User: The target is an FlgD/Vpr Ig-like domain-containing protein from a candidate division KSB1 bacterium.

Target sequence: MRYQISEQGIVSLKIYNLLGQEVKLLLEKKQAPGVYSLKWNGMNNLGLSVPSGVYFLSIEVKNDKGVVFSQIKKMTLLR

Starting nanobody, numbered sequentially along the chain: QVQLQESGGGLVMTGGSLRLSCAVSGRTSDVDIMAWFRQAPGKEREFVSGMVWVIGKTYSADSVKDRFTISRDKTKNTVYLQMNSLKPEDTAVYYCAAGRIDDSAVIFRPSSYDYWGQGTQVTVSS

Predicted starting complex, target first:
Amino acid sequence: MRYQISEQGIVSLKIYNLLGQEVKLLLEKKQAPGVYSLKWNGMNNLGLSVPSGVYFLSIEVKNDKGVVFSQIKKMTLLR
Amino acid sequence: QVQLQESGGGLVMTGGSLRLSCAVSGRTSDVDIMAWFRQAPGKEREFVSGMVWVIGKTYSADSVKDRFTISRDKTKNTVYLQMNSLKPEDTAVYYCAAGRIDDSAVIFRPSSYDYWGQGTQVTVSS
């Protein structure tokens, strides 16, 4: 997965299932502007594999003014 | 083809409340995200609040996050905007918008939304 940060801030990458439940927190840290890449291995926060299906990646950037960028990506996990 | 019909706008005093409704009809399988935008005279259309429809994740602009709440009724295919503690600066035409997430969508960006309602006027008087 590629993502671009145009303004410095706390970047949160989270995976959600179709019920709106958080499956995985992939990253939550301060990042400078740039283009980044990260992969999800199909495991939840407990390290357990999740079923094949549709998932959503939430990308949010937050600074001292609040959330300044939000993007949602639809993903299909095949096993 | 998705049709969006807003309702609930009107005149209200500062400090008052309104609830906007947006009824969705037509090809509802094309609706992945929904949002409310607003446009005041002489200003650009701006994001107010939005939702990823199927999962219910919500977003709000910082200027309204403590006062406005977006919600949905899936049985009626309707999204709502509850607006509390209204201020004169909230005066605008409010638009309901809907779009798809083919690969991705930027929630705050109007170009992420393919379908738009005609708008409903909200006027907040002092």

Model: All structures and binding effects discussed here come from a model's predictions, not from experiments.

User: How do the nanobody mutations I101→Y and F108→L change binding?

Model: They are predicted to erode it badly. In the starting CDR3, I101 rests on the target's F56, I72 and K74, while F108 covers target residues V67 through S70. The mutant has no reliable modelled pose, so its contacts cannot be read and neither change can be singled out.

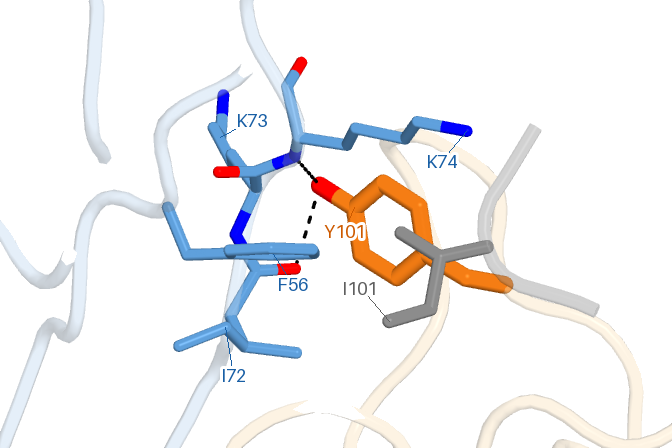
I101→Y near target F56, I72, K73 and K74, with the old side chain gray, the new one orange and target residues blue. Each close-up shows one of several predicted models, with close polar atoms joined by dashes; the text goes by what most predictions agree on, which may be fewer bonds.

User: Up, down or flat: what do I33→V, I107→L and F108→W do to binding?

Model: Down, in the prediction. In CDR3, W108 covers the same patch as the phenylalanine. L107 keeps its backbone hydrogen bond to target S70 but no longer packs against S70 and I72, which suggests that isoleucine's shape fits better. Position 33, in CDR1, makes no lasting contact either way.

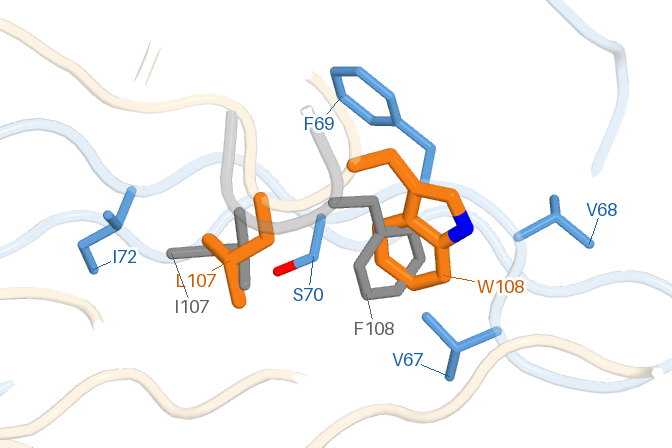
F108→W and I107→L beside target V67 through S70 and I72.

User: Would V106→E tighten or loosen the grip on the target?

Model: Tighten it, the model says, making this the best design so far. This CDR3 residue lies against target F69 and Q71 both before and after. Glutamate may suit a partly exposed site, packing with its carbon stem while its charge stays in water, but no new contact explains the gain.

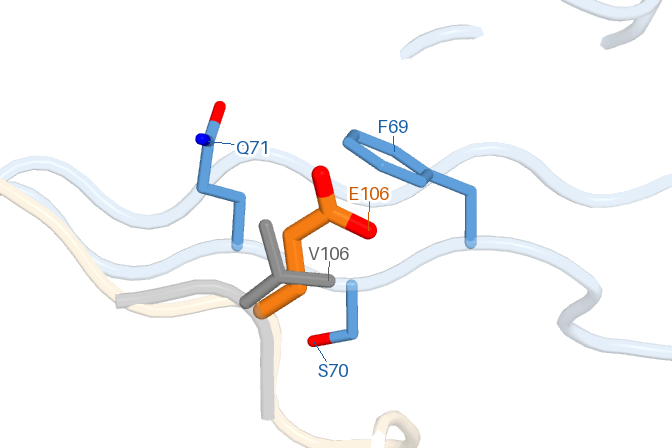
V106→E beside target F69, S70 and Q71.

User: Building on that, would S104→E with E106→H make a stronger or weaker candidate?

Model: Weaker, by prediction. In CDR3, E104 gains a salt bridge to target K73 and keeps the serine's hydrogen bond to Q71, though not its packing there. H106 holds on to target F69 and Q71 and adds a hydrogen bond to Q71. The extra polar links evidently do not make up for what is given up, perhaps including E106 itself.

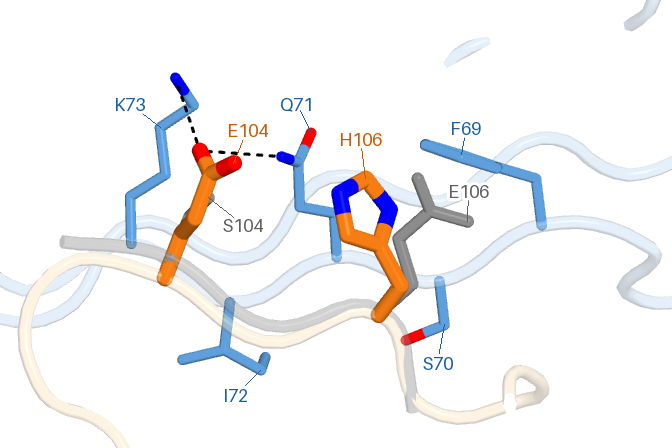
S104→E and E106→H along target F69 through K73.

User: Is complex formation favoured or disfavoured by A105→T?

Model: Disfavoured, as modelled. The nanobody's A105 forms a backbone hydrogen bond with target I72, part of a strand-like pairing between CDR3 and the target. Threonine only grazes that stretch, and the backbone bond from nanobody D103 to target K74 also disappears. A branched side chain probably crowds the pairing.

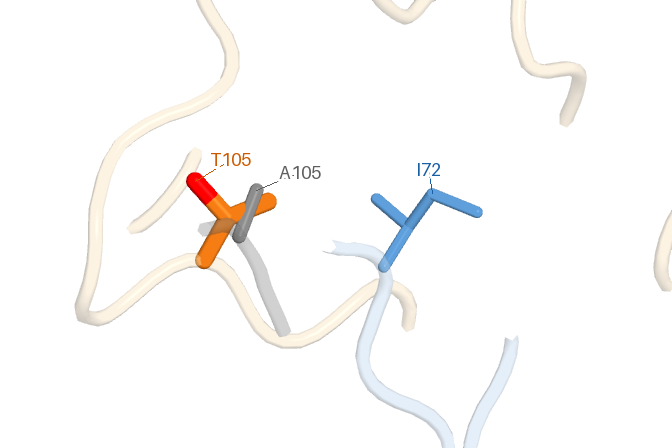
A105→T next to target I72.

User: Do V54→A and K57→L cost us anything in binding?

Model: No real cost is predicted, nor any gain, so they are not kept. In CDR2, A54 gives up the valine's contact with target F56 and just brushes L18. L57 stays on target Y16 but loses the lysine's contact with S58 and its salt bridge to E60. Those contacts appear dispensable here, unless the two changes offset each other.

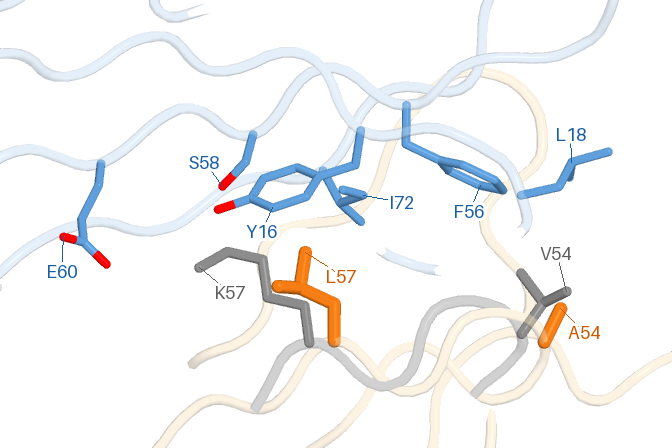
K57→L and V54→A near target Y16, L18, F56, S58, E60 and I72.

User: How does binding change with I101→K, D103→E and S104→A?

Model: It erodes sharply in the prediction. K101 abandons the isoleucine's packing on target I72 and hardly reaches K74, whose like charge may repel it. E103 loses the backbone bond to target K74. A104 still sits against target Q71 and K73 but cannot make the serine's hydrogen bond. This end of CDR3 seems to loosen at several points together.

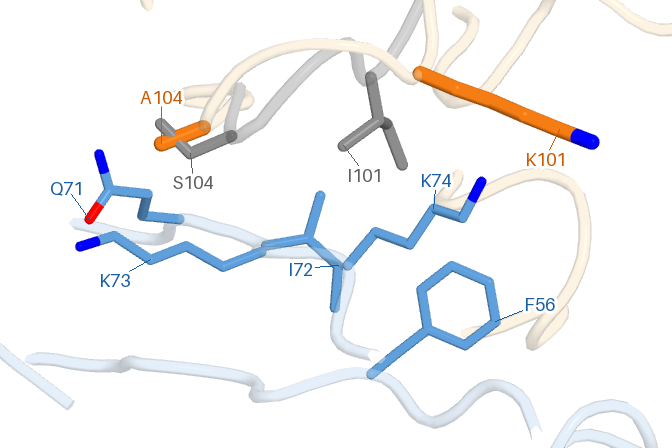
S104→A and I101→K near target F56 and Q71 through K74.

User: Is binding up, down or flat with V52→N and S104→G?

Model: Down, as computed. N52 in CDR2 still meets target I72, but it puts a polar amide against a hydrocarbon side chain. G104 loses the serine's hydrogen bond to target Q71 and most of its contact with Q71 and K73. The backbone bond from nanobody D103 to target K74 goes too, possibly because glycine makes the loop more flexible.

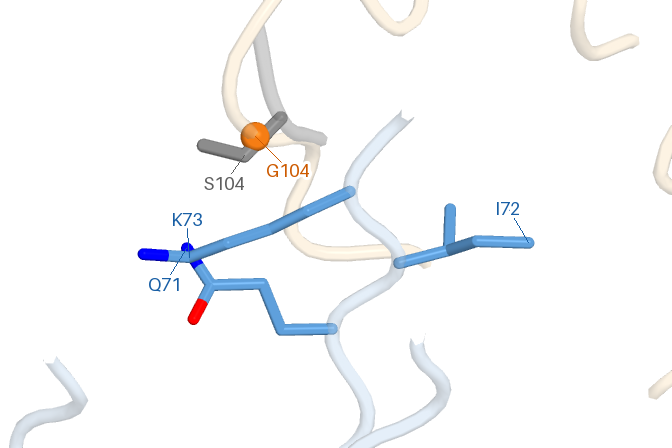
S104→G beside target Q71, I72 and K73.

User: Would I101→F, D103→W and E106→F tighten or loosen the grip?

Model: Loosen it, according to the model. F101 reaches target F56 and K74 as well as I72, W103 preserves the backbone bond to K74, and F106 stays on F69 and Q71. Nanobody S104 stops packing on target Q71, but otherwise the contacts do little to explain the decline. Replacing two acids with aromatic rings near the target's lysines may be unhelpful.

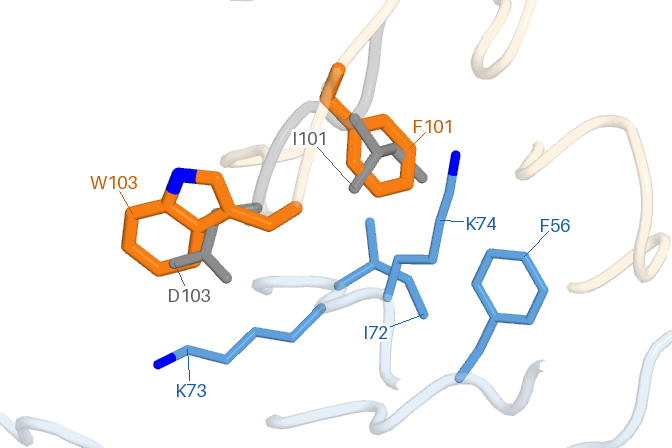
I101→F and D103→W near target F56, I72, K73 and K74.

User: Would D30→N be a stronger or weaker candidate?

Model: Neither; it is predicted to be about equivalent and is not adopted. This CDR1 position has no stable contact with the target as either acid or amide, which may be why removing its charge matters little.

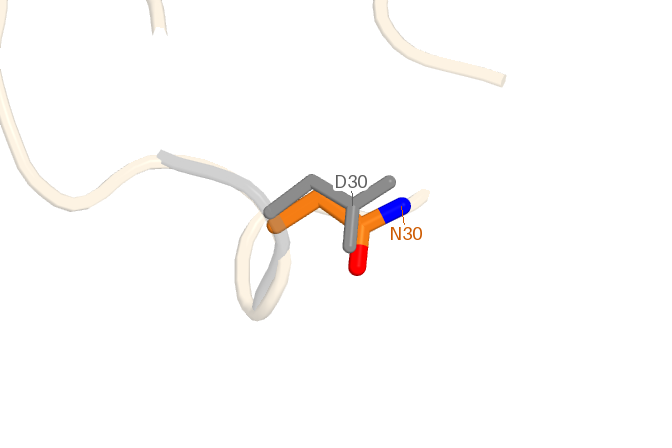
D30→N, with no target residue close enough to draw.

User: Do V31→A and V52→I favour or disfavour the complex?

Model: They favour it in the prediction, and both join E106 in the best design so far. Position 31 in CDR1 stays off the interface, while I52 offers target I72 a slightly larger hydrophobic side chain. The rest of CDR2 shifts: V54 gains target L18 and Y59 hydrogen-bonds to target E60, while I55 leaves target L18 and F56. A snugger fit at 52 is plausible, though its effect is not isolated.

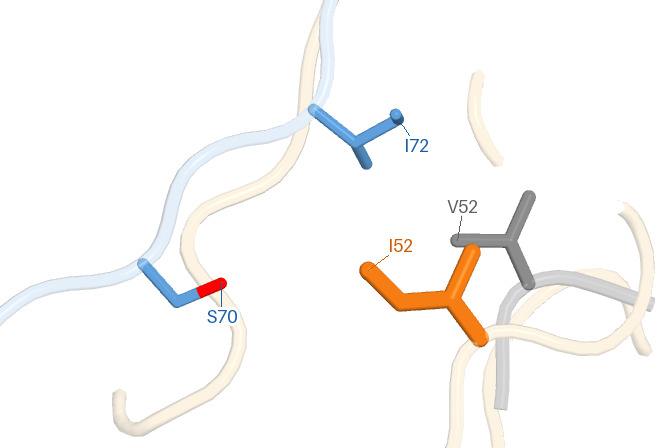
V52→I near target S70 and I72.

User: Is there a binding cost to D30→N, W53→L and R109→D together?

Model: No, they bring a predicted gain, and all three are carried into the best design so far. None of these positions, one in each CDR, holds a steady contact before or after. Elsewhere, nanobody I101 gains target F56 and nanobody F108 loses target S70. The benefit may be indirect, through loop shape or a more negative charge facing a lysine-rich target, but the contacts do not settle it.

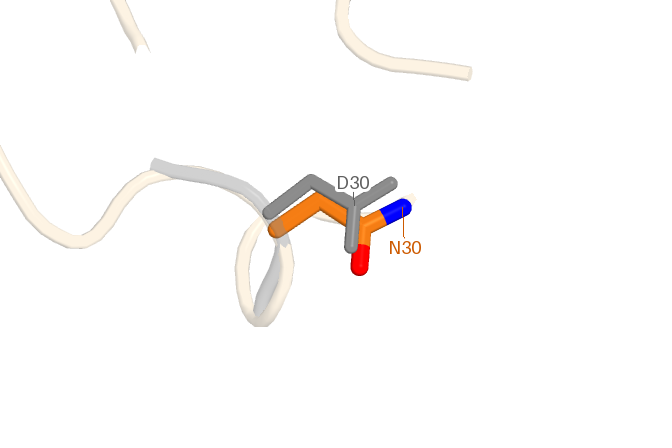
D30→N, which has no target residue near enough to show.

User: What do Y59→F, E106→D and F108→L do to binding?

Model: The model expects them to erode it heavily. Without its hydroxyl, CDR2 residue 59 loses hydrogen bonds to target E60 and S70, along with packing on E60 and V67. The shorter D106 trades packing on target F69 and Q71 for a hydrogen bond to Q71. L108 keeps target V68 and F69 but misses V67. These neighbouring losses probably add up.

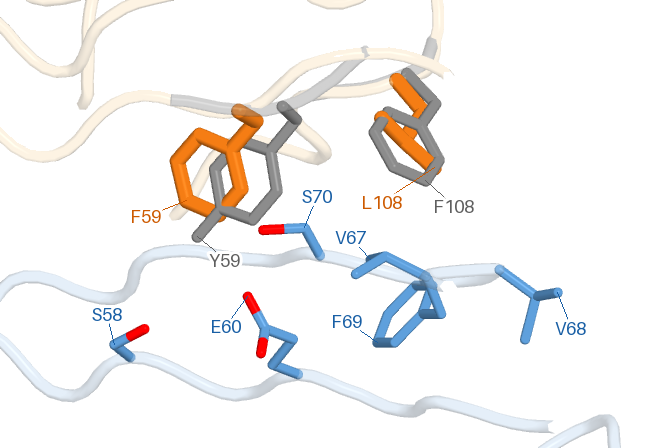
F108→L and Y59→F near target S58, E60 and V67 through S70.

User: Up, down or flat for A105→K with F108→S?

Model: Far down, by prediction. K105 retains the backbone bond to target I72, but S108 makes none of the phenylalanine's contacts with V67, V68 and F69. Nanobody D103 also loses its backbone bond to target K74. Uncovering that hydrophobic patch is a likely cause, although the added lysine could contribute.

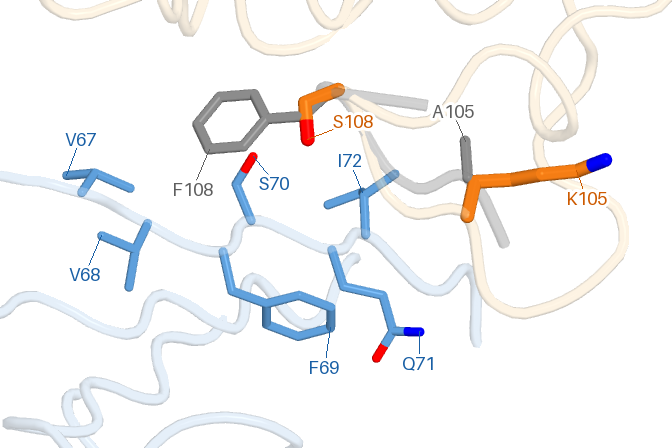
A105→K and F108→S along target V67 through I72.

User: Would I55→Y, D103→L and A105→Y tighten or loosen the grip?

Model: Loosen it greatly, the model suggests. Beforehand, I55 in CDR2 rests on target Y16 and G20, while D103 and A105 pair through their backbones with target K74 and I72. The mutant yields no trustworthy placement. Crowding by the tyrosines is conceivable, but there are no dependable contacts to confirm it.

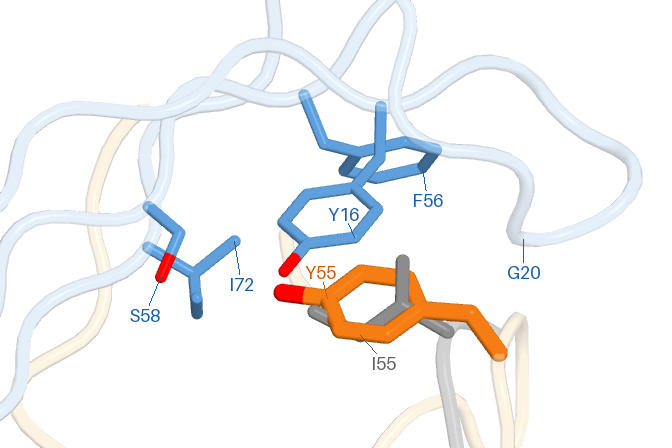
I55→Y near target Y16, G20, F56, S58 and I72.

User: Do D102→Q, D103→E and I107→Q give a stronger or weaker candidate?

Model: A weaker one, as predicted. CDR3 position 102 only skims target K74 either way, and E103 keeps the backbone bond to it. Q107 preserves the backbone bond and packing at target S70 and even adds a hydrogen bond there. The contacts therefore do not explain the drop, though a polar side chain at 107 may be costly to shield from water.

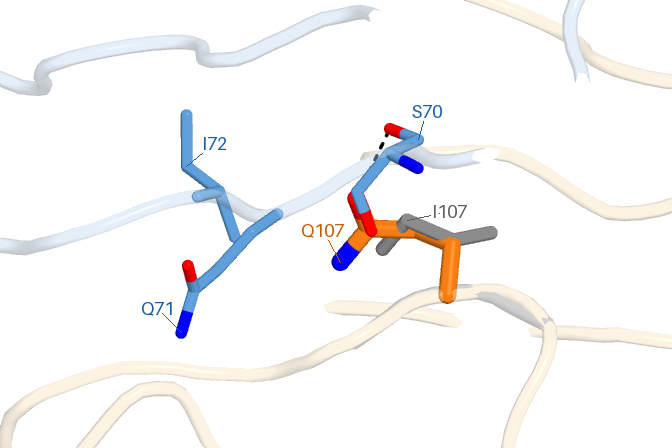
I107→Q beside target S70, Q71 and I72.

User: Is the complex favoured or disfavoured by S104→K and E106→S?

Model: Strongly disfavoured in the model. Nanobody S104 lies against target K73, whereas K104 leaves it and only grazes Q71, plausibly through charge repulsion. S106 keeps target F69 and bonds to the S70 backbone but no longer packs on Q71. The backbone bond from nanobody D103 to target K74 is lost as well.

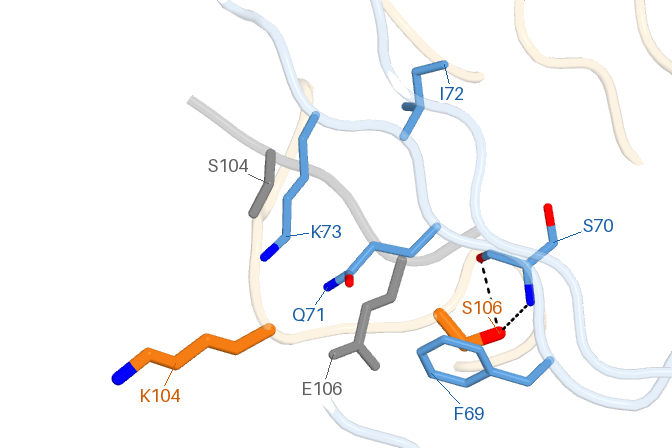
E106→S and S104→K along target F69 through K73.

User: Do V54→N and E106→D cost any binding?

Model: Yes, a large loss is predicted. N54 stays on target F56 but loses L18, placing a polar group on a hydrophobic patch. D106 still packs on target F69 and Q71 and adds a hydrogen bond to Q71, while nanobody I101 slips off target F56. Weaker hydrophobic contact around F56 may be responsible, but the two mutations cannot be separated.

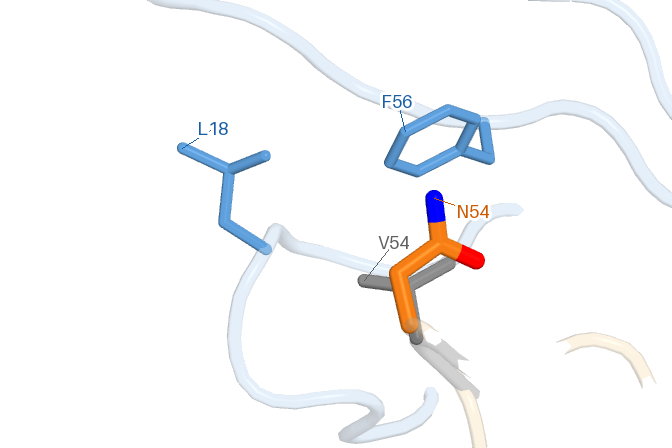
V54→N beside target L18 and F56.

User: How does V54→S alone change binding?

Model: It erodes predicted binding. Serine scarcely contacts target L18 and F56, where valine packs on both. Nanobody I55 moves onto those residues, but Y59 loses its hold on target E60 and V67. Since alanine is tolerated in an earlier design alongside K57→L, polarity may matter more than size at 54.

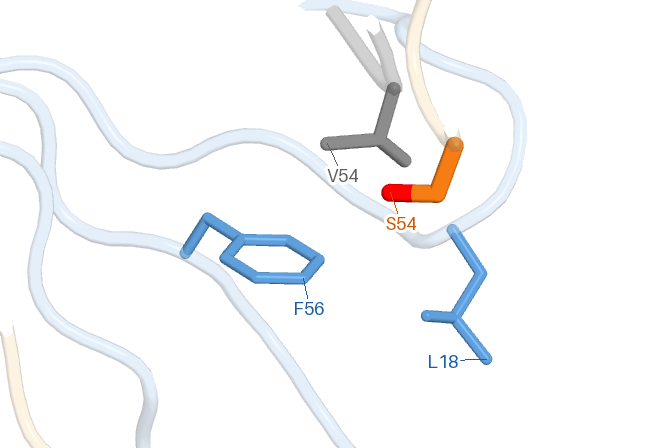
V54→S beside target L18 and F56.

User: Which design is best overall, and what does this target want from a binder?

Model: The best carries D30→N, V31→A, V52→I, W53→L, V106→E and R109→D. It is predicted to bind far better than the starting nanobody, with a confidently modelled interface.

Its sequence is: QVQLQESGGGLVMTGGSLRLSCAVSGRTSNADIMAWFRQAPGKEREFVSGMILVIGKTYSADSVKDRFTISRDKTKNTVYLQMNSLKPEDTAVYYCAAGRIDDSAEIFDPSSYDYWGQGTQVTVSS

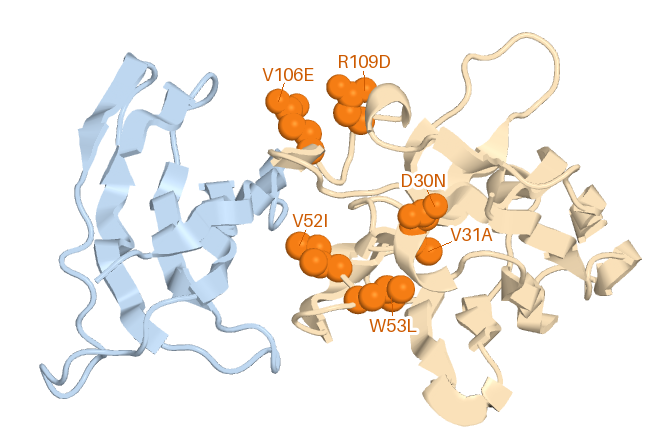
The whole final complex, with the target pale blue, the nanobody pale orange and side chains that differ from the start as orange spheres.

The predictions favour a CDR3 that pairs with the target's strand, through backbone bonds from nanobody 103, 105 and 107 to target K74, I72 and S70. Along that loop, they favour isoleucine at 101 against target F56 and I72, serine at 104 beside K73, a small alanine at 105, glutamate at 106 over F69 and Q71, isoleucine at 107, and phenylalanine at 108 across V67 to F69.

In CDR2, they favour nonpolar side chains: I52 on target I72, V54 on target L18 and F56, and I55 on target Y16 and G20. Nanobody Y59 adds hydrogen bonds to target E60 and S70, while the salt bridge from nanobody K57 appears less important. The clearest single-mutation evidence concerns 54, 105 and 106; the other preferences are inferred from combinations.

The predictions argue against polar residues at 52 and 54, extra bulk at 105, smaller side chains at 108, and lysines facing the target's K73 and K74. They also give little reason to trade a well-packed side chain for an extra hydrogen bond or salt bridge.